Variants of a minibinder against PncC

The target is the bacterial nicotinamide-nucleotide amidohydrolase PncC.

Target sequence: MSLPFSVLEAAKARGMMIATAESCTGGMVAAALTDIPGSSAVVDRGMVTYTNAAKVEMLGVAQSTLDTHGAVSEQIAAEMATGALHQSHAQLAVAITGIAGPGGSEHKPEGRVCFGLAGPDGVTTQTVEFGAVGRANVRASARDHALGLLLGALTGI

Starting binder sequence: SREERERRRRYSRRYAMRGLEYLGYELVYEDDDHLRFVNEDMEAEISFDEDGRLRMRMRPRER

In silico complex, binder last:
């Protein structure tokens, strides 16, 4: 069973709809989910907010949070995930904002990706340092990690 | 507050562990503040900051 298929089956079992808020992954999480036939049963929408302006406009991210913490931060990941819930009909949303490279950004290293997960129990965040393993590898690893977070939330008791 | 930090710690720990296990990682070390998971190619080291937020570092294994 593929990871996206497992996520969709778990969401069906829980009666939950999913939304994504993606930056560095560019829509790869939503694409992985929607590649599975019948995914519209549990995938509500994906929002790709590649710029800071898009994060503010589409997800309601606060400009002050961006000014204080930068786009690659758990604070922004939390706001992105919460915004994705509020801007959709989903009950579970995952947010991804990070630095795929080449090179670092905002005085932060290449391969740092912050994740937000918003659901019925509130919002959690985490930071993963994937390392300087190349832009494509950071993006693919972040996609898989986000899918794992969704699955963990959907199968948790 | 202290209670909020502990709740964040518990939820982050549970969700990350389940996701890693599904991705084929195996828990190989655990104490109150640190976890280490491995699969065939990668190692994931998990720690928590003072706010109870999860930090994870991923790196290739030497084998």
């Amino acid at each position: 069973m593929s990871l996206p298929f497992s996520v969709l089956e778990a969401a069906k079992a829980r009666g939950m709809m999913i939304a994504t808020a993606e930056s560095c992954t560019g829509g790869m999480v939503a694409a992985a989910l929607t590649d599975i036939p019948g995914s519209s049963a549990v995938v509500d929408r994906g929002m790709v907010t590649y710029t800071n302006a898009a994060k503010v406009e589409m997800l309601g991210v606060a400009q002050s949070t961006l000014d204080t913490h930068g786009a690659v931060s758990e604070q922004i990941a939390a706001e992105m995930a919460t915004g994705a819930l509020h801007q959709s009909h989903a009950q579970l949303a995952v947010a991804i904002t990070g630095i795929a490279g080449p090179g670092g950004s905002e005085h932060k290293p290449e391969g740092r990706v912050c994740f937000g997960l918003a659901g019925p129990d509130g919002v959690t965040t985490q930071t993963v340092e994937f390392g300087a393993v190349g832009r494509a590898n950071v993006r693919a690893s972040a996609r898989d990690h986000a899918l794992g977070l969704l699955l963990g939330a959907l199968t948790g008791i | 507050s202290r209670e909020e930090r502990e709740r964040r710690r518990r939820y982050s720990r549970r969700y990350a562990m389940r996701g890693l296990e599904y991705l084929g990682y195996e828990l190989v070390y655990e104490d109150d503040d640190h976890l280490r998971f491995v699969n065939e190619d990668m190692e994931a080291e998990i720690s928590f900051d003072e706010d109870g937020r999860l930090r994870m570092r991923m790196r290739p294994r030497e084998r």

Nothing here is measured in a laboratory: every structure and every outcome is a computed prediction.

What does R53H do in the binder's fourth strand? The starting design, which serves as the reference, has no reliable placement on the target, so R53 has no known partner. The change is predicted to be neutral. The variant also lacks a settled position, leaving no contacts to interpret, and is set aside.

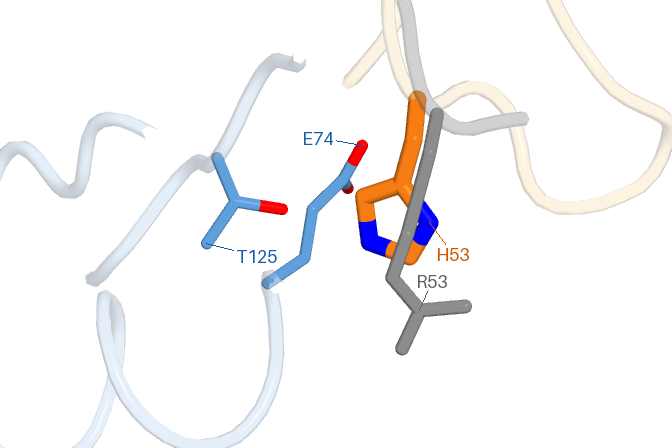
R53H near target E74 and T125, with the old side chain in gray, the new one in orange and target residues in blue. Throughout, dashed lines are the polar contacts of just the one model drawn; only those that persist from model to model count as bonds in the text.

How does L23Q fare in the binder's first helix? L23 likewise has no contacts that can be assigned. Predicted affinity stays about level. Exchanging a hydrophobic side chain for a polar amide leaves the binding mode unresolved, and the reference stands.

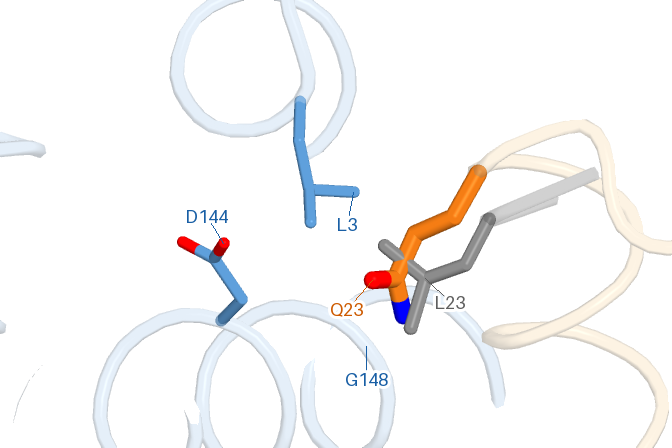
L23Q with target L3, D144 and G148.

What follows from G19Q, a turn earlier in that helix? With the reference still unplaced, the surroundings of G19 are uncertain. The change is predicted to diminish binding and is dropped. Glutamine may need room that glycine does not, but the variant has no dependable placement to confirm this.

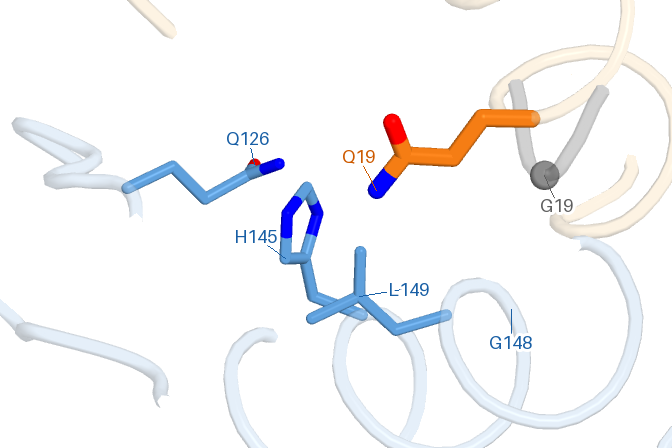
G19Q with target Q126, H145, G148 and L149.

What happens with Y11L, also in the first helix? Y11 has no established contact with the target. Predicted affinity rises sharply, and this variant becomes the reference. The binder now takes up a definite position, with L11 resting against target D121 and T124. A compact aliphatic side chain probably fits where the longer tyrosine does not, letting the helix settle.

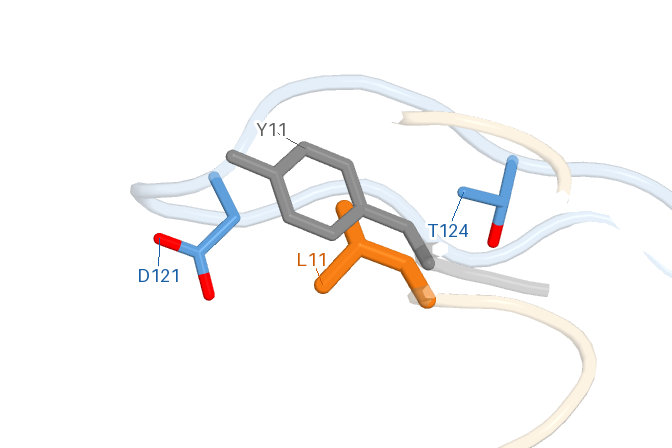
Y11L with target D121 and T124.

What is the effect of R53Y? In the new reference, binder R53 forms a salt bridge with target E74. The change is predicted to be highly advantageous and joins Y11L in the reference. Y53 packs against E74, and the helix contacts rearrange. Binder R18 gains target G156, while Y22 gains G152 and a hydrogen bond to T155. Binder R7, R14 and Y15 lose their packing on target D121, G156 and G152, respectively. A broad ring may seat this strand better than a flexible arginine, outweighing the lost charge pair.

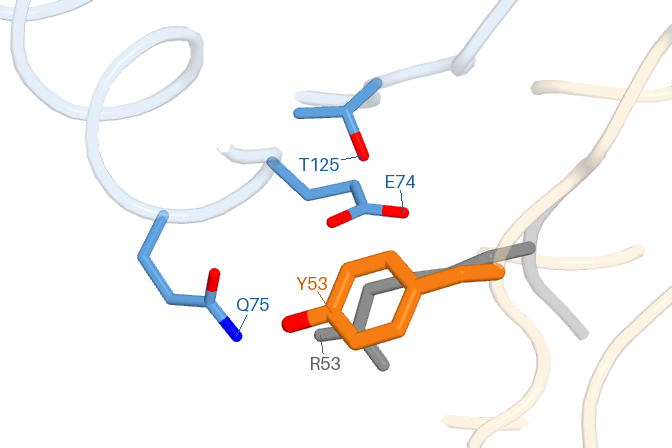
R53Y with target E74, Q75 and T125.

How does the neighboring change L54I turn out? Binder L54 lies against target Q126 and hydrogen bonds to T127, backbone to backbone. Predicted affinity falls steeply, so leucine stays. I54 keeps those contacts, but binder R55 loses its salt bridge to target E74. Isoleucine branches closer to the backbone and may nudge the strand out of place, although the contacts only partly explain so large a drop.

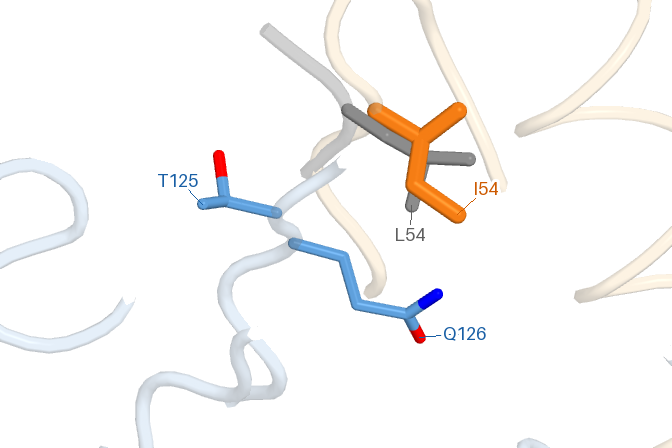
L54I with target T125 and Q126.

What about S12G in the first helix? Binder S12 only grazes target T124, T125 and Q126. The change is predicted to be very damaging and is discarded. G12 retains just a faint touch on Q126. Binder L11 leaves target D121 and Y22 leaves G152 and T155, while R14 and Y15 regain G156 and G152. Glycine makes helices more flexible, which may unsettle this one's seating.

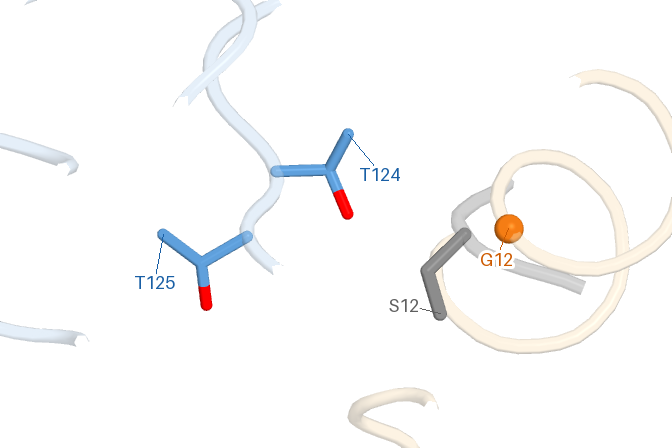
S12G with target T124 and T125.

What does M56H do in the fourth strand? Binder M56 pairs its backbone with target T127 and E129 and lays its side chain against V128 and H145. The change is predicted to diminish binding greatly and is not kept. The binder no longer has a reliable placement. A rigid, polar ring is probably a poor substitute for pliable, nonpolar methionine beside the valine.

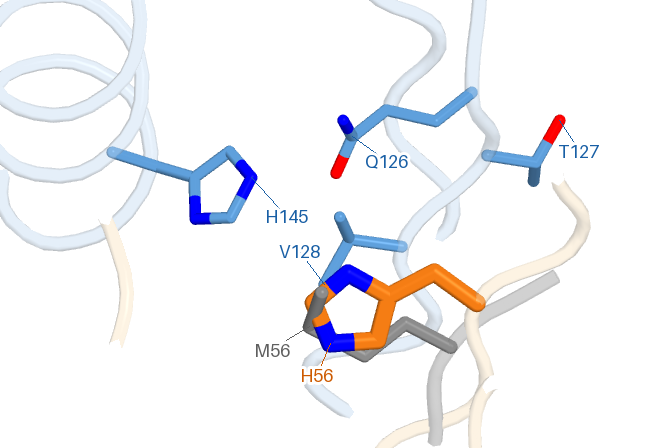
M56H with target Q126, T127, V128 and H145.

How does R18Y compare with the reference? Binder R18 reaches from the helix across target G152 and G156. Predicted affinity falls, and arginine is retained. Y18 covers G152 and T155 instead, and binder Y15 also meets G152. Binder Y22 gives up those same target residues for L3 and a hydrogen bond to the backbone of M1. The new ring seems to displace Y22 while leaving G156 uncovered.

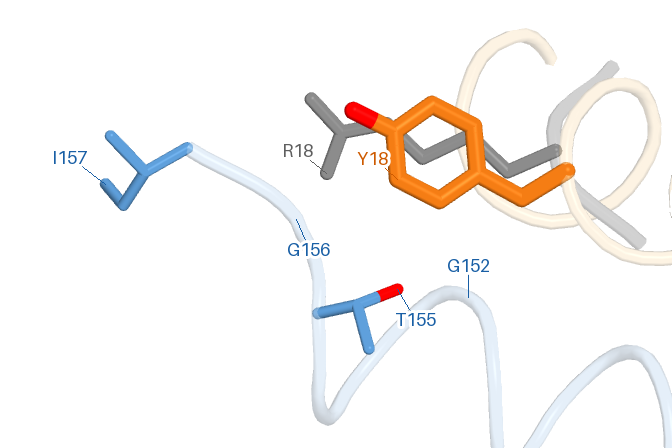
R18Y with target G152, T155, G156 and I157.

What comes of L54T? Binder L54 supplies packing on target Q126 and backbone pairing with T127. The change is predicted to be severely damaging and is rejected. No settled binding mode remains. Threonine generally suits strands, but it branches early like isoleucine and is smaller and more polar, so it probably cannot reproduce leucine's fit.

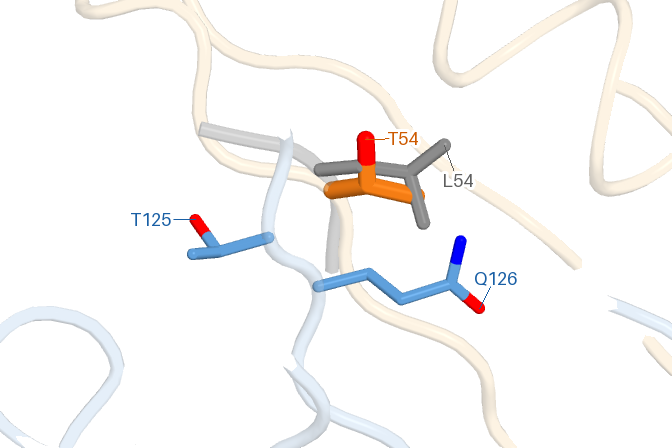
L54T with target T125 and Q126.

What happens with A16Y in the first helix? Binder A16 makes only glancing contact with target Q126 and L149. Predicted affinity plunges, and alanine stays. The variant has no dependable position on the target. The gap between the helix and the target is probably too narrow for an aromatic ring.

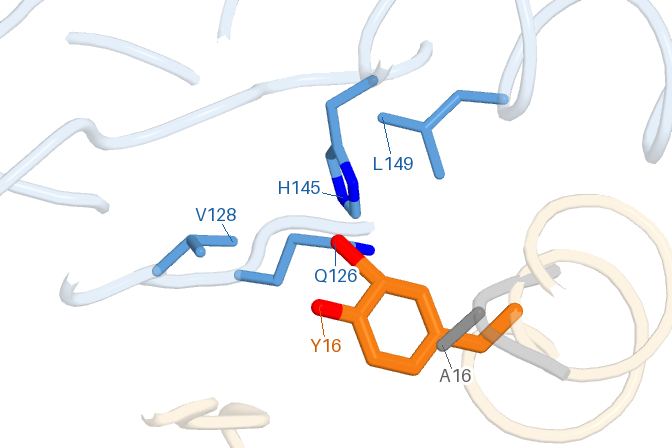
A16Y with target Q126, V128, H145 and L149.

How does Y53K fare? Binder Y53 rests its ring on the acidic target residue E74. Predicted affinity falls a long way, so tyrosine is kept. K53 hardly reaches E74 and forms no salt bridge. The helix contacts largely revert to those seen with arginine: binder R14 and Y15 take target G156 and G152, while R18 leaves G156 and Y22 leaves G152 and T155. Together, these variants suggest that ring packing matters more here than positive charge.

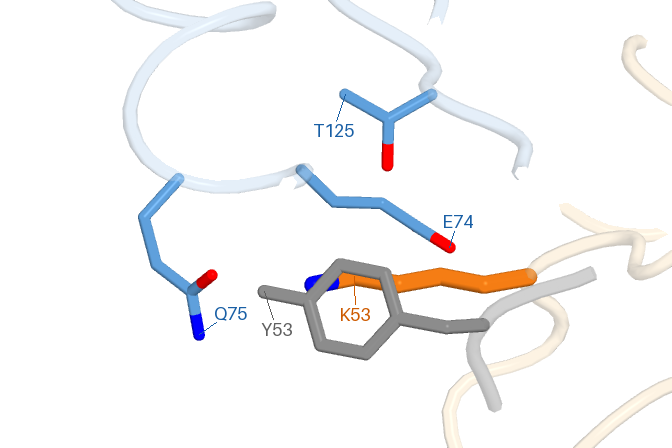
Y53K with target E74, Q75 and T125.

What is the result of R14A? Binder R14, on the first helix, makes a salt bridge with target D121. The change is predicted to diminish binding and is left out. A14 has no lasting contact with the target. The lost charge pair is the likely cost, even though binder D49 no longer sits close to the similarly charged target E74.

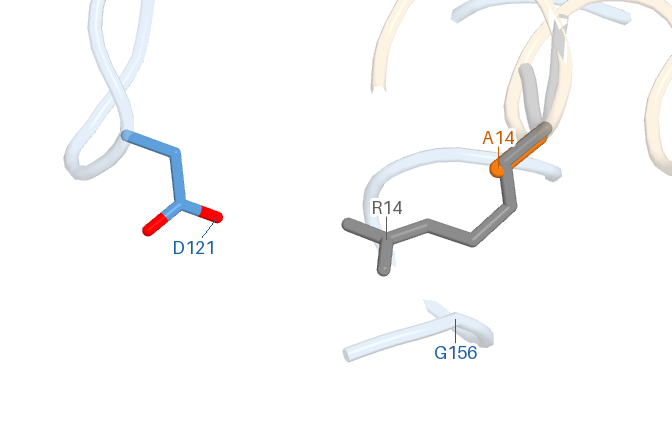
R14A with target D121 and G156.

What does Y22N do farther along the helix? Binder Y22 packs against target L151, G152 and T155 and hydrogen bonds to T155. The change is predicted to be tolerated, without a gain, so the reference stands. N22 touches only L151; binder L23 picks up target G148, and L11 loses D121. The tyrosine's broad contacts appear dispensable, or are offset by the new packing nearby.

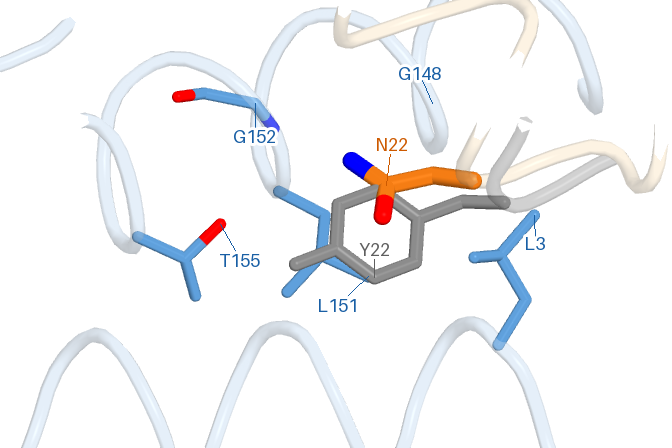
Y22N with target L3, G148, L151, G152 and T155.

How does L23K turn out? Binder L23 now lies against target D144. The change is predicted to be damaging and is not adopted. K23 packs on target L3 and does not pair with the aspartate, while binder Y22 loses its hold on G152 and T155. The long, charged side chain may disturb this end of the helix without earning a salt bridge in return.

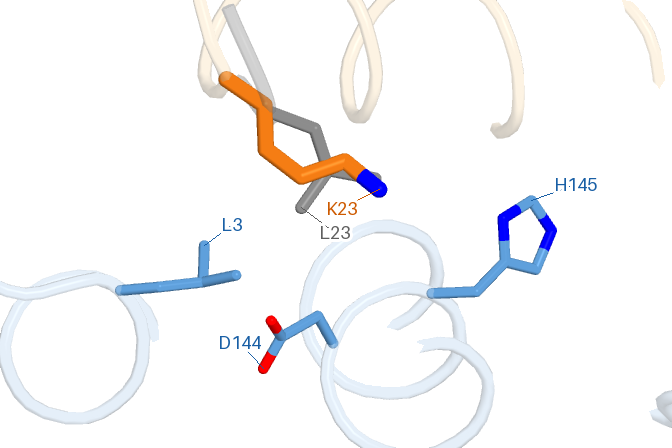
L23K with target L3, D144 and H145.

And what of L23N? The starting point is again binder L23 against target D144. Predicted affinity is essentially unchanged, and leucine remains. N23 keeps the packing and adds a hydrogen bond to the backbone of D144, while binder M58 loses contact with target V128. The gain and loss may cancel, and the position does not seem to require a hydrophobic residue.

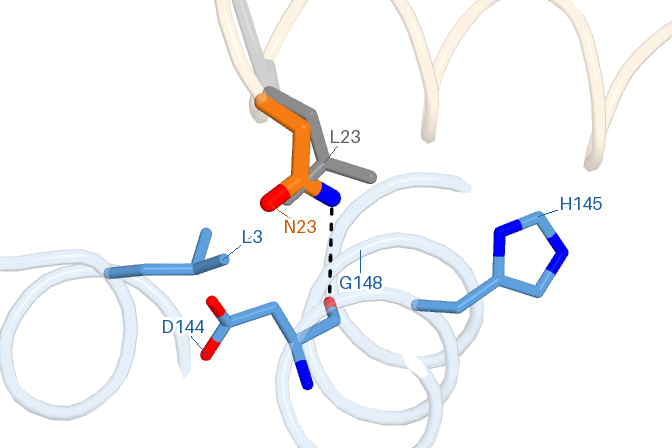
L23N with target L3, D144, H145 and G148.

What follows from L54N? Binder L54 sits on target Q126, its backbone bonded to T127. The change is predicted to diminish binding drastically and is dropped. The binder loses its defined placement. Asparagine branches where leucine does but is polar, whereas isoleucine is nonpolar but differently shaped. With threonine also faring badly, the site appears to need both leucine's shape and its hydrophobicity.

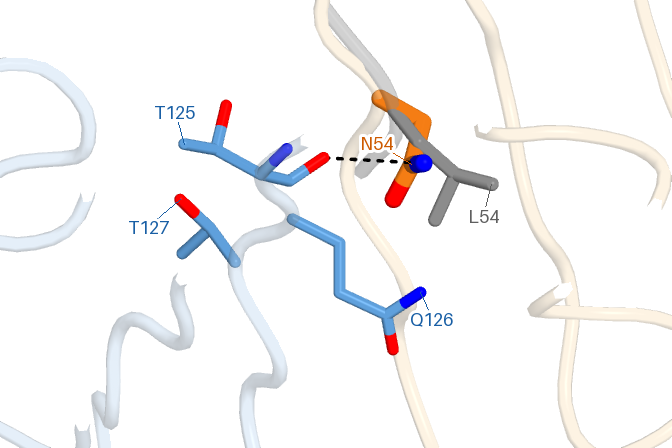
L54N with target T125, Q126 and T127.

What is the effect of A16V? Binder A16 just brushes target Q126 and L149. The change is predicted to be tolerated but no better, so it is not carried forward. V16 lightly touches both, as well as H145. Binder R14 and Y15 gain target G156 and G152, while Y22 trades G152 and T155 for the backbone of M1. A small adjustment of the helix can apparently accommodate valine, though not tyrosine.

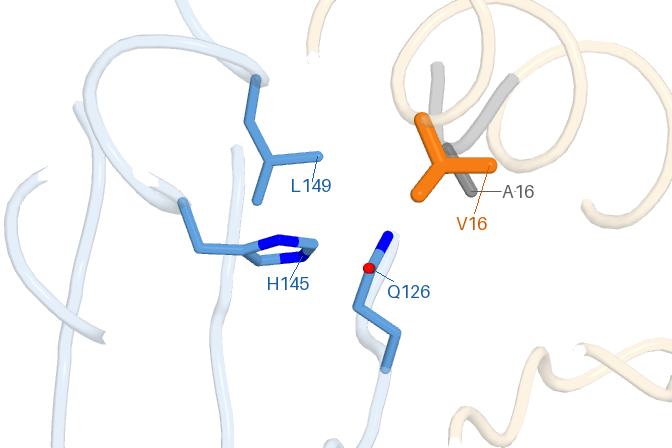
A16V with target Q126, H145 and L149.

How does Y22A fare? Binder Y22 spans target L151, G152 and T155, with a hydrogen bond to T155. The change is predicted to boost binding, and the variant becomes the reference. A22 touches only L151, and binder L23 moves from target D144 to G148. Asparagine gives similar contacts without the gain, so contacts alone do not explain the result. Alanine's small size and strong preference for helices may make the difference.

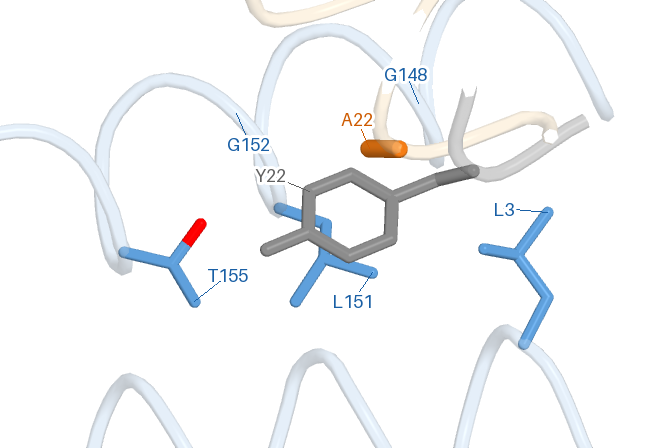
Y22A with target L3, G148, L151, G152 and T155.

The best design overall carries Y11L, Y22A and R53Y. It has a confidently modelled interface and is predicted to bind far better than the starting design.

Final binder sequence: SREERERRRRLSRRYAMRGLEALGYELVYEDDDHLRFVNEDMEAEISFDEDGYLRMRMRPRER

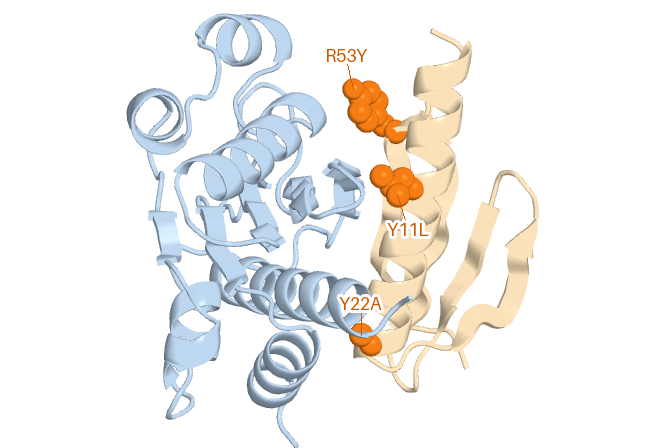
The final complex, with the target in pale blue, the binder in pale orange and side chains that differ from the start as orange spheres.

What does this target want from a binder? The predictions favor a strand that pairs with the target backbone at T127 and E129, through binder L54, M56 and M58. They favor leucine at 54 against target Q126, methionine over histidine at 56 against V128 and H145, and tyrosine over arginine or lysine at 53 against E74. Binder R55 adds a salt bridge to E74, and M58 covers target V128 and F130, though neither is varied here.

Along the binder's helix, the predictions favor leucine at 11 against target T124, arginine at 14 near D121, and arginine at 18 over G152 and G156. Binder Y15, also unvaried, packs on target L117 and A153. Modest side chains suit the rest of this face: serine at 12, alanine or valine at 16, alanine at 22 against target L151, and leucine or asparagine at 23. The predictions argue against glycine at 12, bulk at 16 and possibly 19, lysine at 23, and polar or early-branching replacements for L54.